Side-chain swaps in a minibinder against human C11orf68

An arginine, set on a helix between an aspartate and a leucine, was the most distinctive residue of the site examined on human UPF0696 protein C11orf68. All structures and binding outcomes here were model predictions, and experiments might show something different.

Target sequence: EDGFTAEHLAAEAMAADMDPWLVFDARTTPATELDAWLAKYPPSQVTRYGDPGSPNSEPVGWIAVYGQGYSPNSGDVQGLQAAWEALQTSGRPITPGTLRQLAITHHVLSGKWLMHLAPGFKLDHAWAGIARAVVEGQLQVAKVSPRAKEGGRQVICVYTDDFTDRLGVLEADSAIRAAGIKCLLTYKPDVYTYLGIYRANRWHLCPTLYESRFQLGGSARGSRVLDRANNVELT

Starting 80-residue binder: SETIEVTVTEETSPEEVAEEIVKALEEGAEKVRLTAYGREAIERALEAIIIVAKRLGYRFTITIEKEDGKTIYTISLEKE

Modelled complex:
């Protein structure tokens, strides 16, 4: 992947953030309505731009479920970005610890577990399990991308509120596995997204903080989680 | 089979517990189980386990339970 590809992906991500979202908000909608909503808007059928025959007639940027405890708080993103620009010209080393400290200082602490699935039953089933876990309170917030015209994998993002809280991140992993998810999960702090730091970057930073792999046969409902920062397997 | 049980609190020194666990495993214990209540105690338990895992090359399993509205981690070390 080159810089042109990363810039293209960033532009599409911004457009999706600005288009309307399809949201199930547990703070204002009874849990008993979730199954009907999921049946109406399966992510493999909700199209990015409202194609004929899809359940949506307008563009959809994201499909999201908000839990009872959801409280939107992105932190001081503007201050974070300004400090990042100053740091780049300061001559100080840029390391994963640098990014962690910037995130703490500016209270940009959210992060997300990511999974990529092809459109179809497996995606829709995984999303339904995650959405139920959010409404039941095991997870806080999740979103899934709509179907693109070209096909290809869609992404489910399961958010946590503090990437520095290792236990909270592991709890979210466990809740995802309890929902029957067996695919590879990767965890990325939002600070990297807000600063435009992707896999190919000039500082050789790794935006993936944790990887989780389902572990069949060893422990019930367990997973193997690798802490990329300390190069330690947590499970 | 010998299992070493440790209860970890928010006042526990992860380094001291890790040294005790390493010694027990080197002396023949087959499994170590740490139980912690509350997020600060759980973080200390994880710190101890990471030290042990780095030193001995062990893998560990985390079992998560809810009891009276609290999340309880049980962390077990197992030889590969």
């Amino acid at each position: 992947e080159d810089g042109f590809t990363a810039e293209h992906l960033a532009a599409e991500a911004m457009a999706a953030d600005m288009d309307p979202w399809l949201v199930f908000d547990a703070r204002t909608t009874p849990a008993t309505e979730l199954d009907a909503w999921l049946a109406k808007y399966p992510p493999s059928q909700v199209t990015r731009y409202g194609d004929p025959g899809s359940p949506n007639s307008e563009p959809v940027g994201w499909i999201a479920v908000y839990g009872q405890g959801y409280s939107p708080n992105s932190g001081d993103v503007q201050g974070l970005q300004a400090a990042w620009e100053a740091l780049q010209t300061s001559g100080r080393p840029i390391t994963p610890g640098t990014l962690r400290q910037l995130a703490i200082t500016h209270h940009v602490l959210s992060g997300k577990w990511l999974m990529h699935l092809a459109p179809g039953f497996k995606l829709d089933h995984a999303w339904a399990g995650i959405a139920r876990a959010v409404v039941e309170g095991q997870l806080q917030v999740a979103k899934v991308s709509p179907r693109a015209k070209e096909g290809g994998r869609q992404v489910i993002c399961v958010y946590t509120d503090d990437f520095t809280d290792r236990l909270g991140v592991l709890e979210a992993d466990s809740a995802i596995r309890a929902a029957g998810i067996k695919c590879l999960l990767t965890y990325k702090p939002d600070v990297y997204t807000y600063l435009g730091i992707y896999r190919a970057n000039r500082w050789h930073l790794c935006p993936t903080l944790y990887e989780s792999r389902f572990q069949l046969g060893g422990s019930a409902r367990g997973s193997r989680v690798l802490d990329r920062a300390n190069n330690v397997e947590l499970t | 089979s010998e299992t070493i049980e440790v209860t970890v609190t928010e006042e526990t020194s992860p380094e001291e517990v890790a040294e005790e666990i390493v010694k027990a495993l080197e002396e023949g214990a087959e499994k170590v189980r740490l139980t912690a209540y509350g997020r600060e105690a759980i973080e200390r338990a994880l710190e101890a386990i990471i030290i042990v895992a780095k030193r001995l090359g062990y893998r560990f399993t985390i079992t998560i339970e809810k009891e009276d509205g609290k999340t309880i981690y049980t962390i077990s070390l197992e030889k590969e």

The first candidate combined F60I and I62V on the binder's third strand with Y73I on its fourth. The starting design had no reliable placement on the target, so the old residues had no assignable contacts. Together, the swaps had a neutral influence on predicted binding. The placement stayed uncertain, and they were dropped.

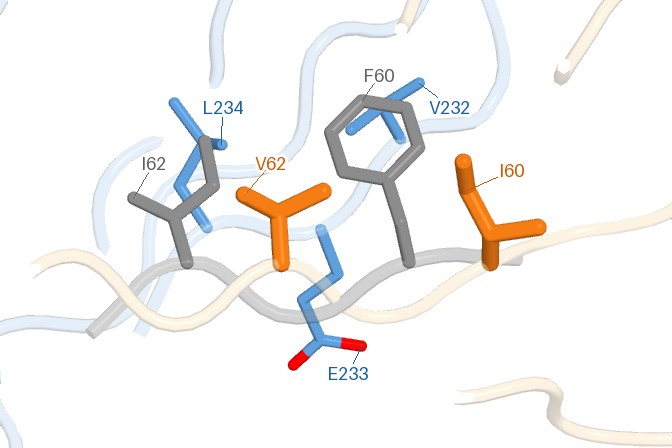
Binder swaps F60I and I62V near target V232, E233 and L234, with the old binder laid onto the new pose, old side chains gray, new ones orange and target residues blue. Here and below, any dashes link polar atoms that lie close in one sampled model; the text follows the consensus of the predictions, so the two can differ.

The next candidate carried L46S in the second helix, R59Y in a loop, and F60M and T61Q in the third strand, again with no known prior contacts. There was reason to expect that these made binding neither stronger nor weaker. No dependable pose emerged, and the starting design stayed.

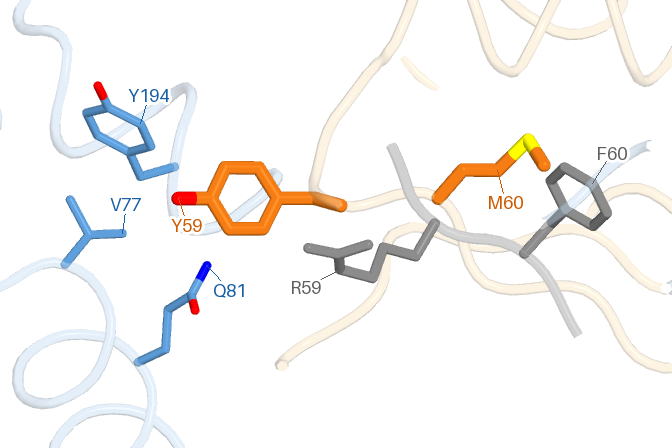
R59Y and F60M near target V77, Q81 and Y194, with the old binder overlaid on the new pose.

E43D and K54N in the second helix came with F60Q and I64K in the third strand of the same unplaced binder. These changes did not alter its poor predicted affinity. They gave no trustworthy contacts and were set aside.

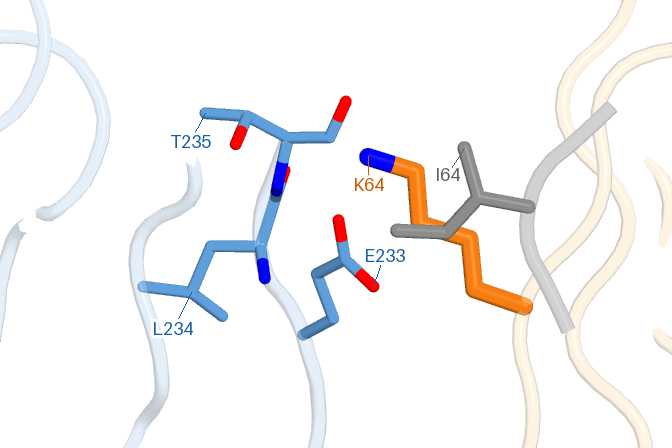
I64K near target E233, L234 and T235, with the old binder overlaid on the new pose.

Another candidate paired I42L and I50V in the second helix with F60I and I62V, exchanging hydrophobic residues that had no established partners. It was predicted to bind as poorly as the start. Although its pose remained uncertain, it became the best design so far, and all four swaps were carried forward.

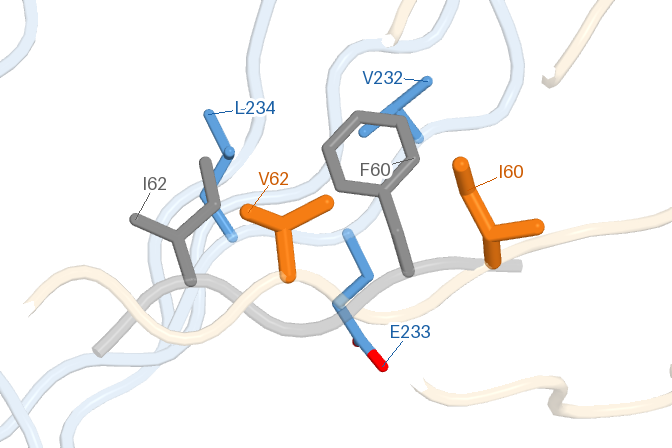
F60I and I62V beside target V232, E233 and L234, with the old binder superimposed on the new pose.

R59K exchanged one positive loop residue, of unknown contacts, for another. Once it was introduced, the modelled interaction remained just as poor. The binder still lacked a credible placement, and the arginine was retained.

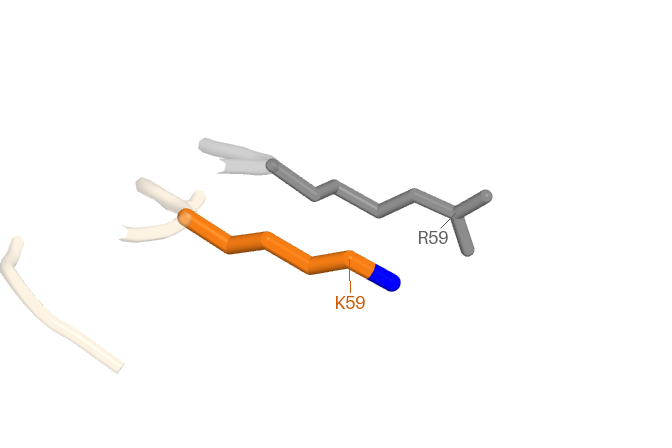
R59K, with the old binder overlaid on the new pose and no target residue close enough to draw.

L42I and V50I restored two original helix residues, while T71V changed the fourth strand; none of the outgoing residues had reliable contacts. The set had a neutral influence on predicted binding. It left the pose unresolved and was not kept.

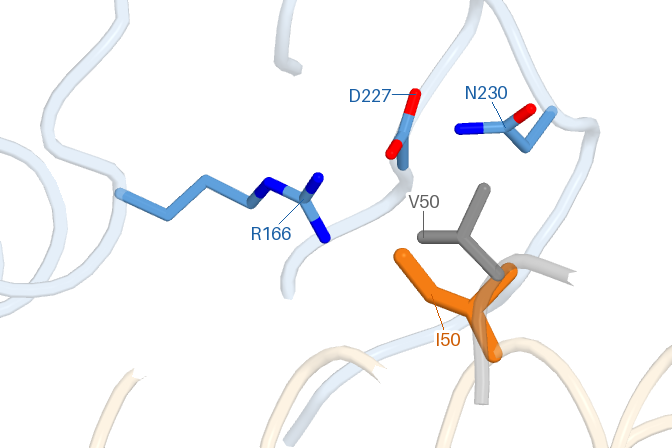
V50I near target R166, D227 and N230.

L46W and V50I in the second helix were then combined with K66R in the third strand, still without prior contacts to compare. There was reason to expect that these swaps made binding far stronger, and the candidate became the best design so far. Binder W46 lay against target R166 and L234, and binder I50 against target N230. Binder R66 formed a salt bridge with target D165 and rested on target L167. The broad indole plausibly covered both an arginine and a leucine, while the new guanidinium suited an aspartate. No swap was isolated, though V50I had already appeared in other company without benefit.

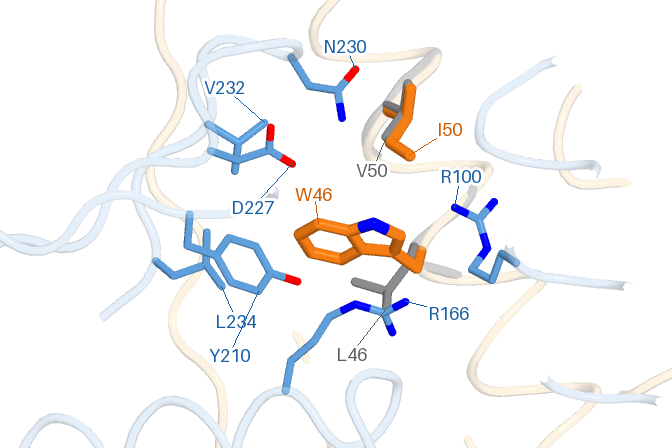
L46W and V50I among target R100, R166, N230, V232 and L234, with the old binder overlaid on the new pose.

L42I, T71Y and Y73I followed. Binder L42 had grazed target T164, binder T71 had no consistent partner, and binder Y73 had hydrogen-bonded to target R166. The changes decreased predicted affinity and were rejected. The new Y71 hydrogen-bonded to target D165 and the backbone of R166 and L167, and I42 brushed target R166, but I73 made no lasting contact. Elsewhere, packing grew along the target's terminal strand, while binder E43 lost its packing against target I104 and T164, and binder I64 against target R166. A looser hold around that arginine may have outweighed the gains.

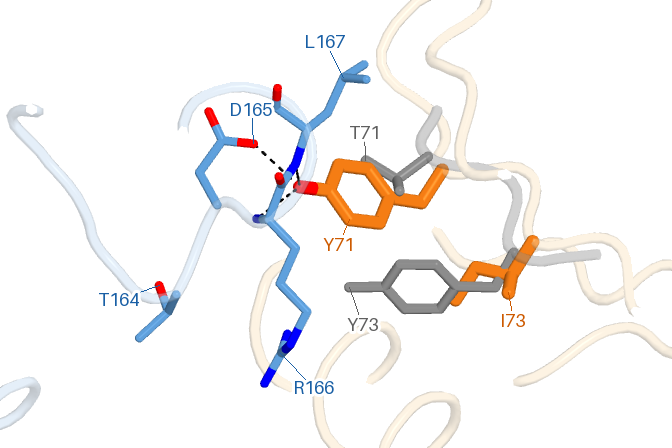
T71Y and Y73I beside target T164, D165, R166 and L167.

The next candidate carried L42I, W46L and R66K. The outgoing leucine had skimmed target T164, the tryptophan had covered target R166 and L234, and the arginine had engaged target D165 and L167. This binder was predicted to bind far more weakly than the best design so far and was discarded. Binder L46 still reached target R166 but not L234, binder K66 kept target L167 but lost the salt bridge, and binder I42 had no steady partner. Binder R39 and E43 also stopped packing against target I104. This suggested that W46, R66 or both mattered, although L42I could have contributed.

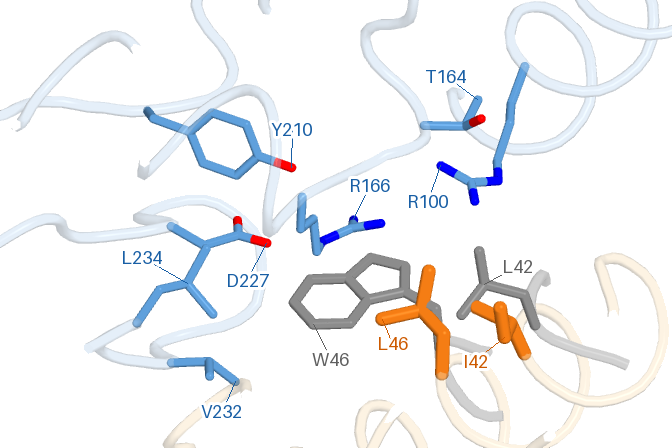
W46L and L42I among target R100, T164, R166, V232 and L234.

E2K in the first strand and V52A in the second helix replaced residues with no sustained target contact. Once they were introduced, the modelled interaction persisted almost unaltered, and neither was kept. The new residues also stayed clear of the target, which probably explained the indifference. Elsewhere, binder E43 and I64 lost some packing, and binder R59 approached the similarly charged target R228.

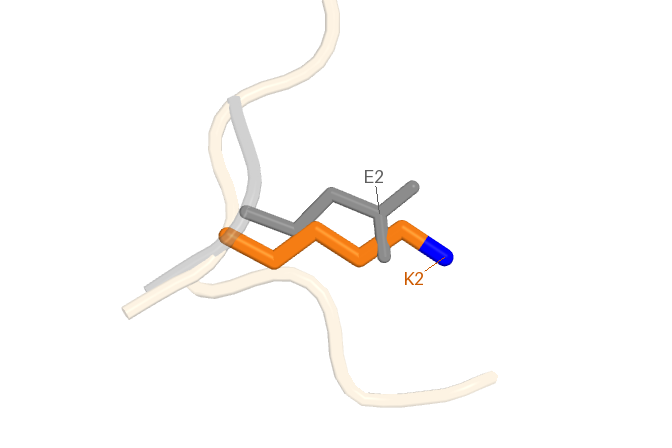
E2K, with no target residue near enough to be drawn.

V52A was next joined by T61V and E65R in the third strand. Binder V52 had no regular partner, while T61 had lightly touched target E233 and T235, and binder E65 had brushed target L167. The combination disfavored predicted binding and was dropped. Contacts at the swapped positions were unchanged, but binder E43 shifted its packing from target I104 and T164 to R100, and binder R59 left target L226 and neared R228. Reversing the charge at binder position 65 was a possible cause, though its direct contacts did not explain the loss.

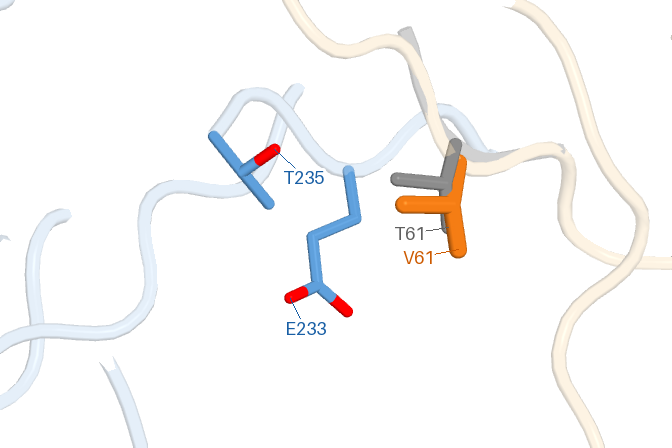
T61V beside target E233 and T235.

T61V was then tested alone, replacing the threonine that grazed target E233 and T235. There was reason to expect that it made binding neither appreciably stronger nor weaker, and it was not adopted. The similarly sized valine kept the same faint contacts, so the hydroxyl seemed dispensable. Binder R59 again approached target R228 at no evident cost. This pointed to E65R, alone or in combination, as the previous candidate's liability.

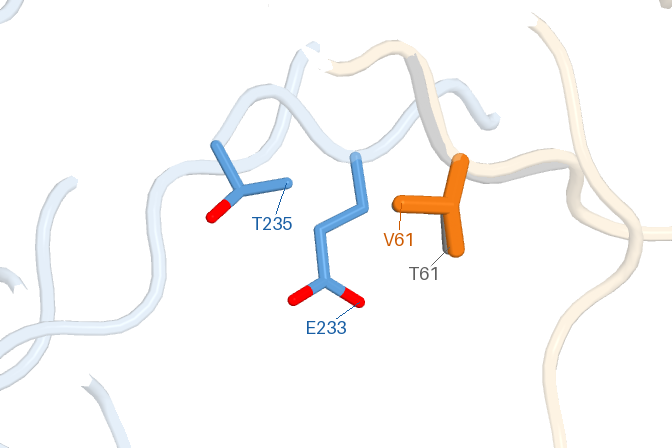
T61V with target E233 and T235.

Another candidate paired T61V with the loop swap Y58H. The threonine had brushed target E233 and T235, and the tyrosine had only just reached target N231. The changes slightly increased predicted affinity, and both were carried forward. The new residues made the same marginal contacts, which left the gain unexplained. Since T61V alone had been neutral, the histidine or the pairing was the likelier source.

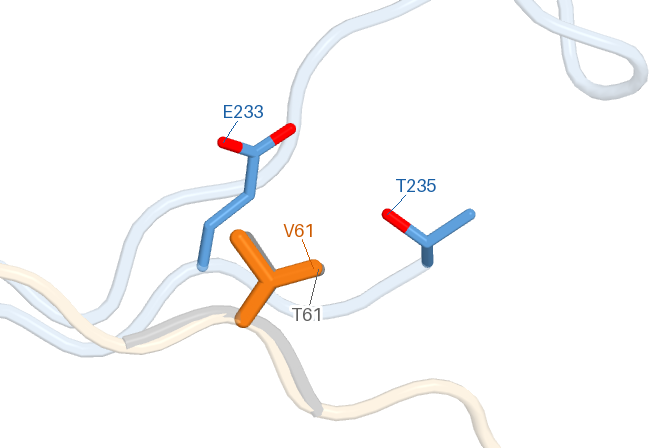
T61V next to target E233 and T235.

K54H in the second helix came with T63V in the third strand. The lysine had no persistent partner, and the threonine had skimmed target T235. This binder was predicted to bind about as strongly as the best design so far, and the swaps were left out. Binder H54 gained a hydrogen bond to target N230, and binder V63 settled against target T235. Those contacts may merely have repaid the cost of displacing water from polar groups.

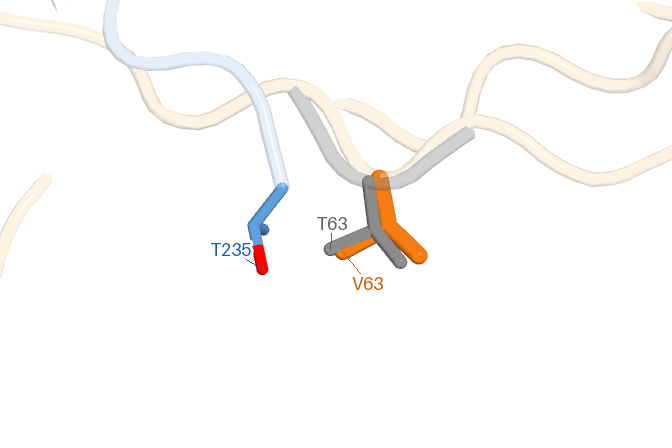
T63V beside target T235.

The best design overall was the candidate that added Y58H and T61V, having inherited I42L, L46W, F60I, I62V and K66R. It had a confidently modelled interface and was predicted to bind far better than the start.

Final sequence: SETIEVTVTEETSPEEVAEEIVKALEEGAEKVRLTAYGREALERAWEAIIIVAKRLGHRIVVTIEREDGKTIYTISLEKE

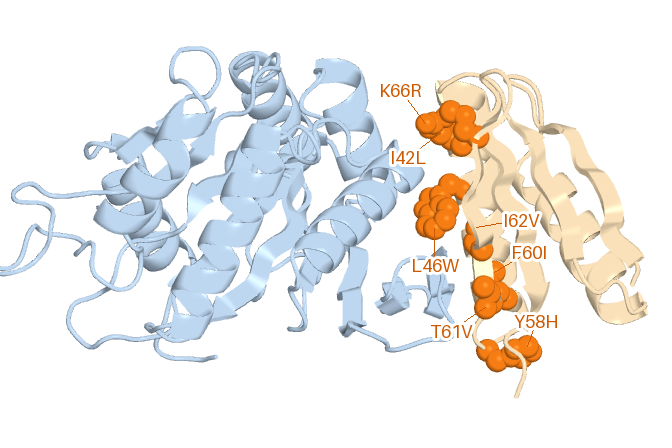
The whole final complex, with the target pale blue, the binder pale orange and side chains that differ from the start as orange spheres.

The predictions favored a binder that surrounded target R166, with a large aromatic at binder position 46, a hydrogen-bonding tyrosine at 73, an acid at 43 and an aliphatic side chain at 64. Binder E43 formed salt bridges with target R100 and R166, while binder I64 also covered target L167 and L170. Arginines at binder positions 39 and 66 matched target D162 and D165. Support was strongest for W46 and R66 as a pair; the other preferences rested mainly on the modelled structure.

The favored design also paired its third strand with the target's terminal strand, through backbone hydrogen bonds from binder I60, V62 and I64 to target N231, E233 and T235. Branched hydrophobic residues at binder positions 60 and 62 lay against target V232, though they had not sufficed for a reliable pose. Nearby, binder I50 met target N230, binder R59 met target L226 and N231, and binder E78 formed a salt bridge with target R224.

The predictions argued against combinations that reverted binder W46 and R66, traded the tyrosine at 73 for one at 71, or put arginine at 65. They favored preserving the contacts around target R166 over adding new ones at binder positions 54 and 63.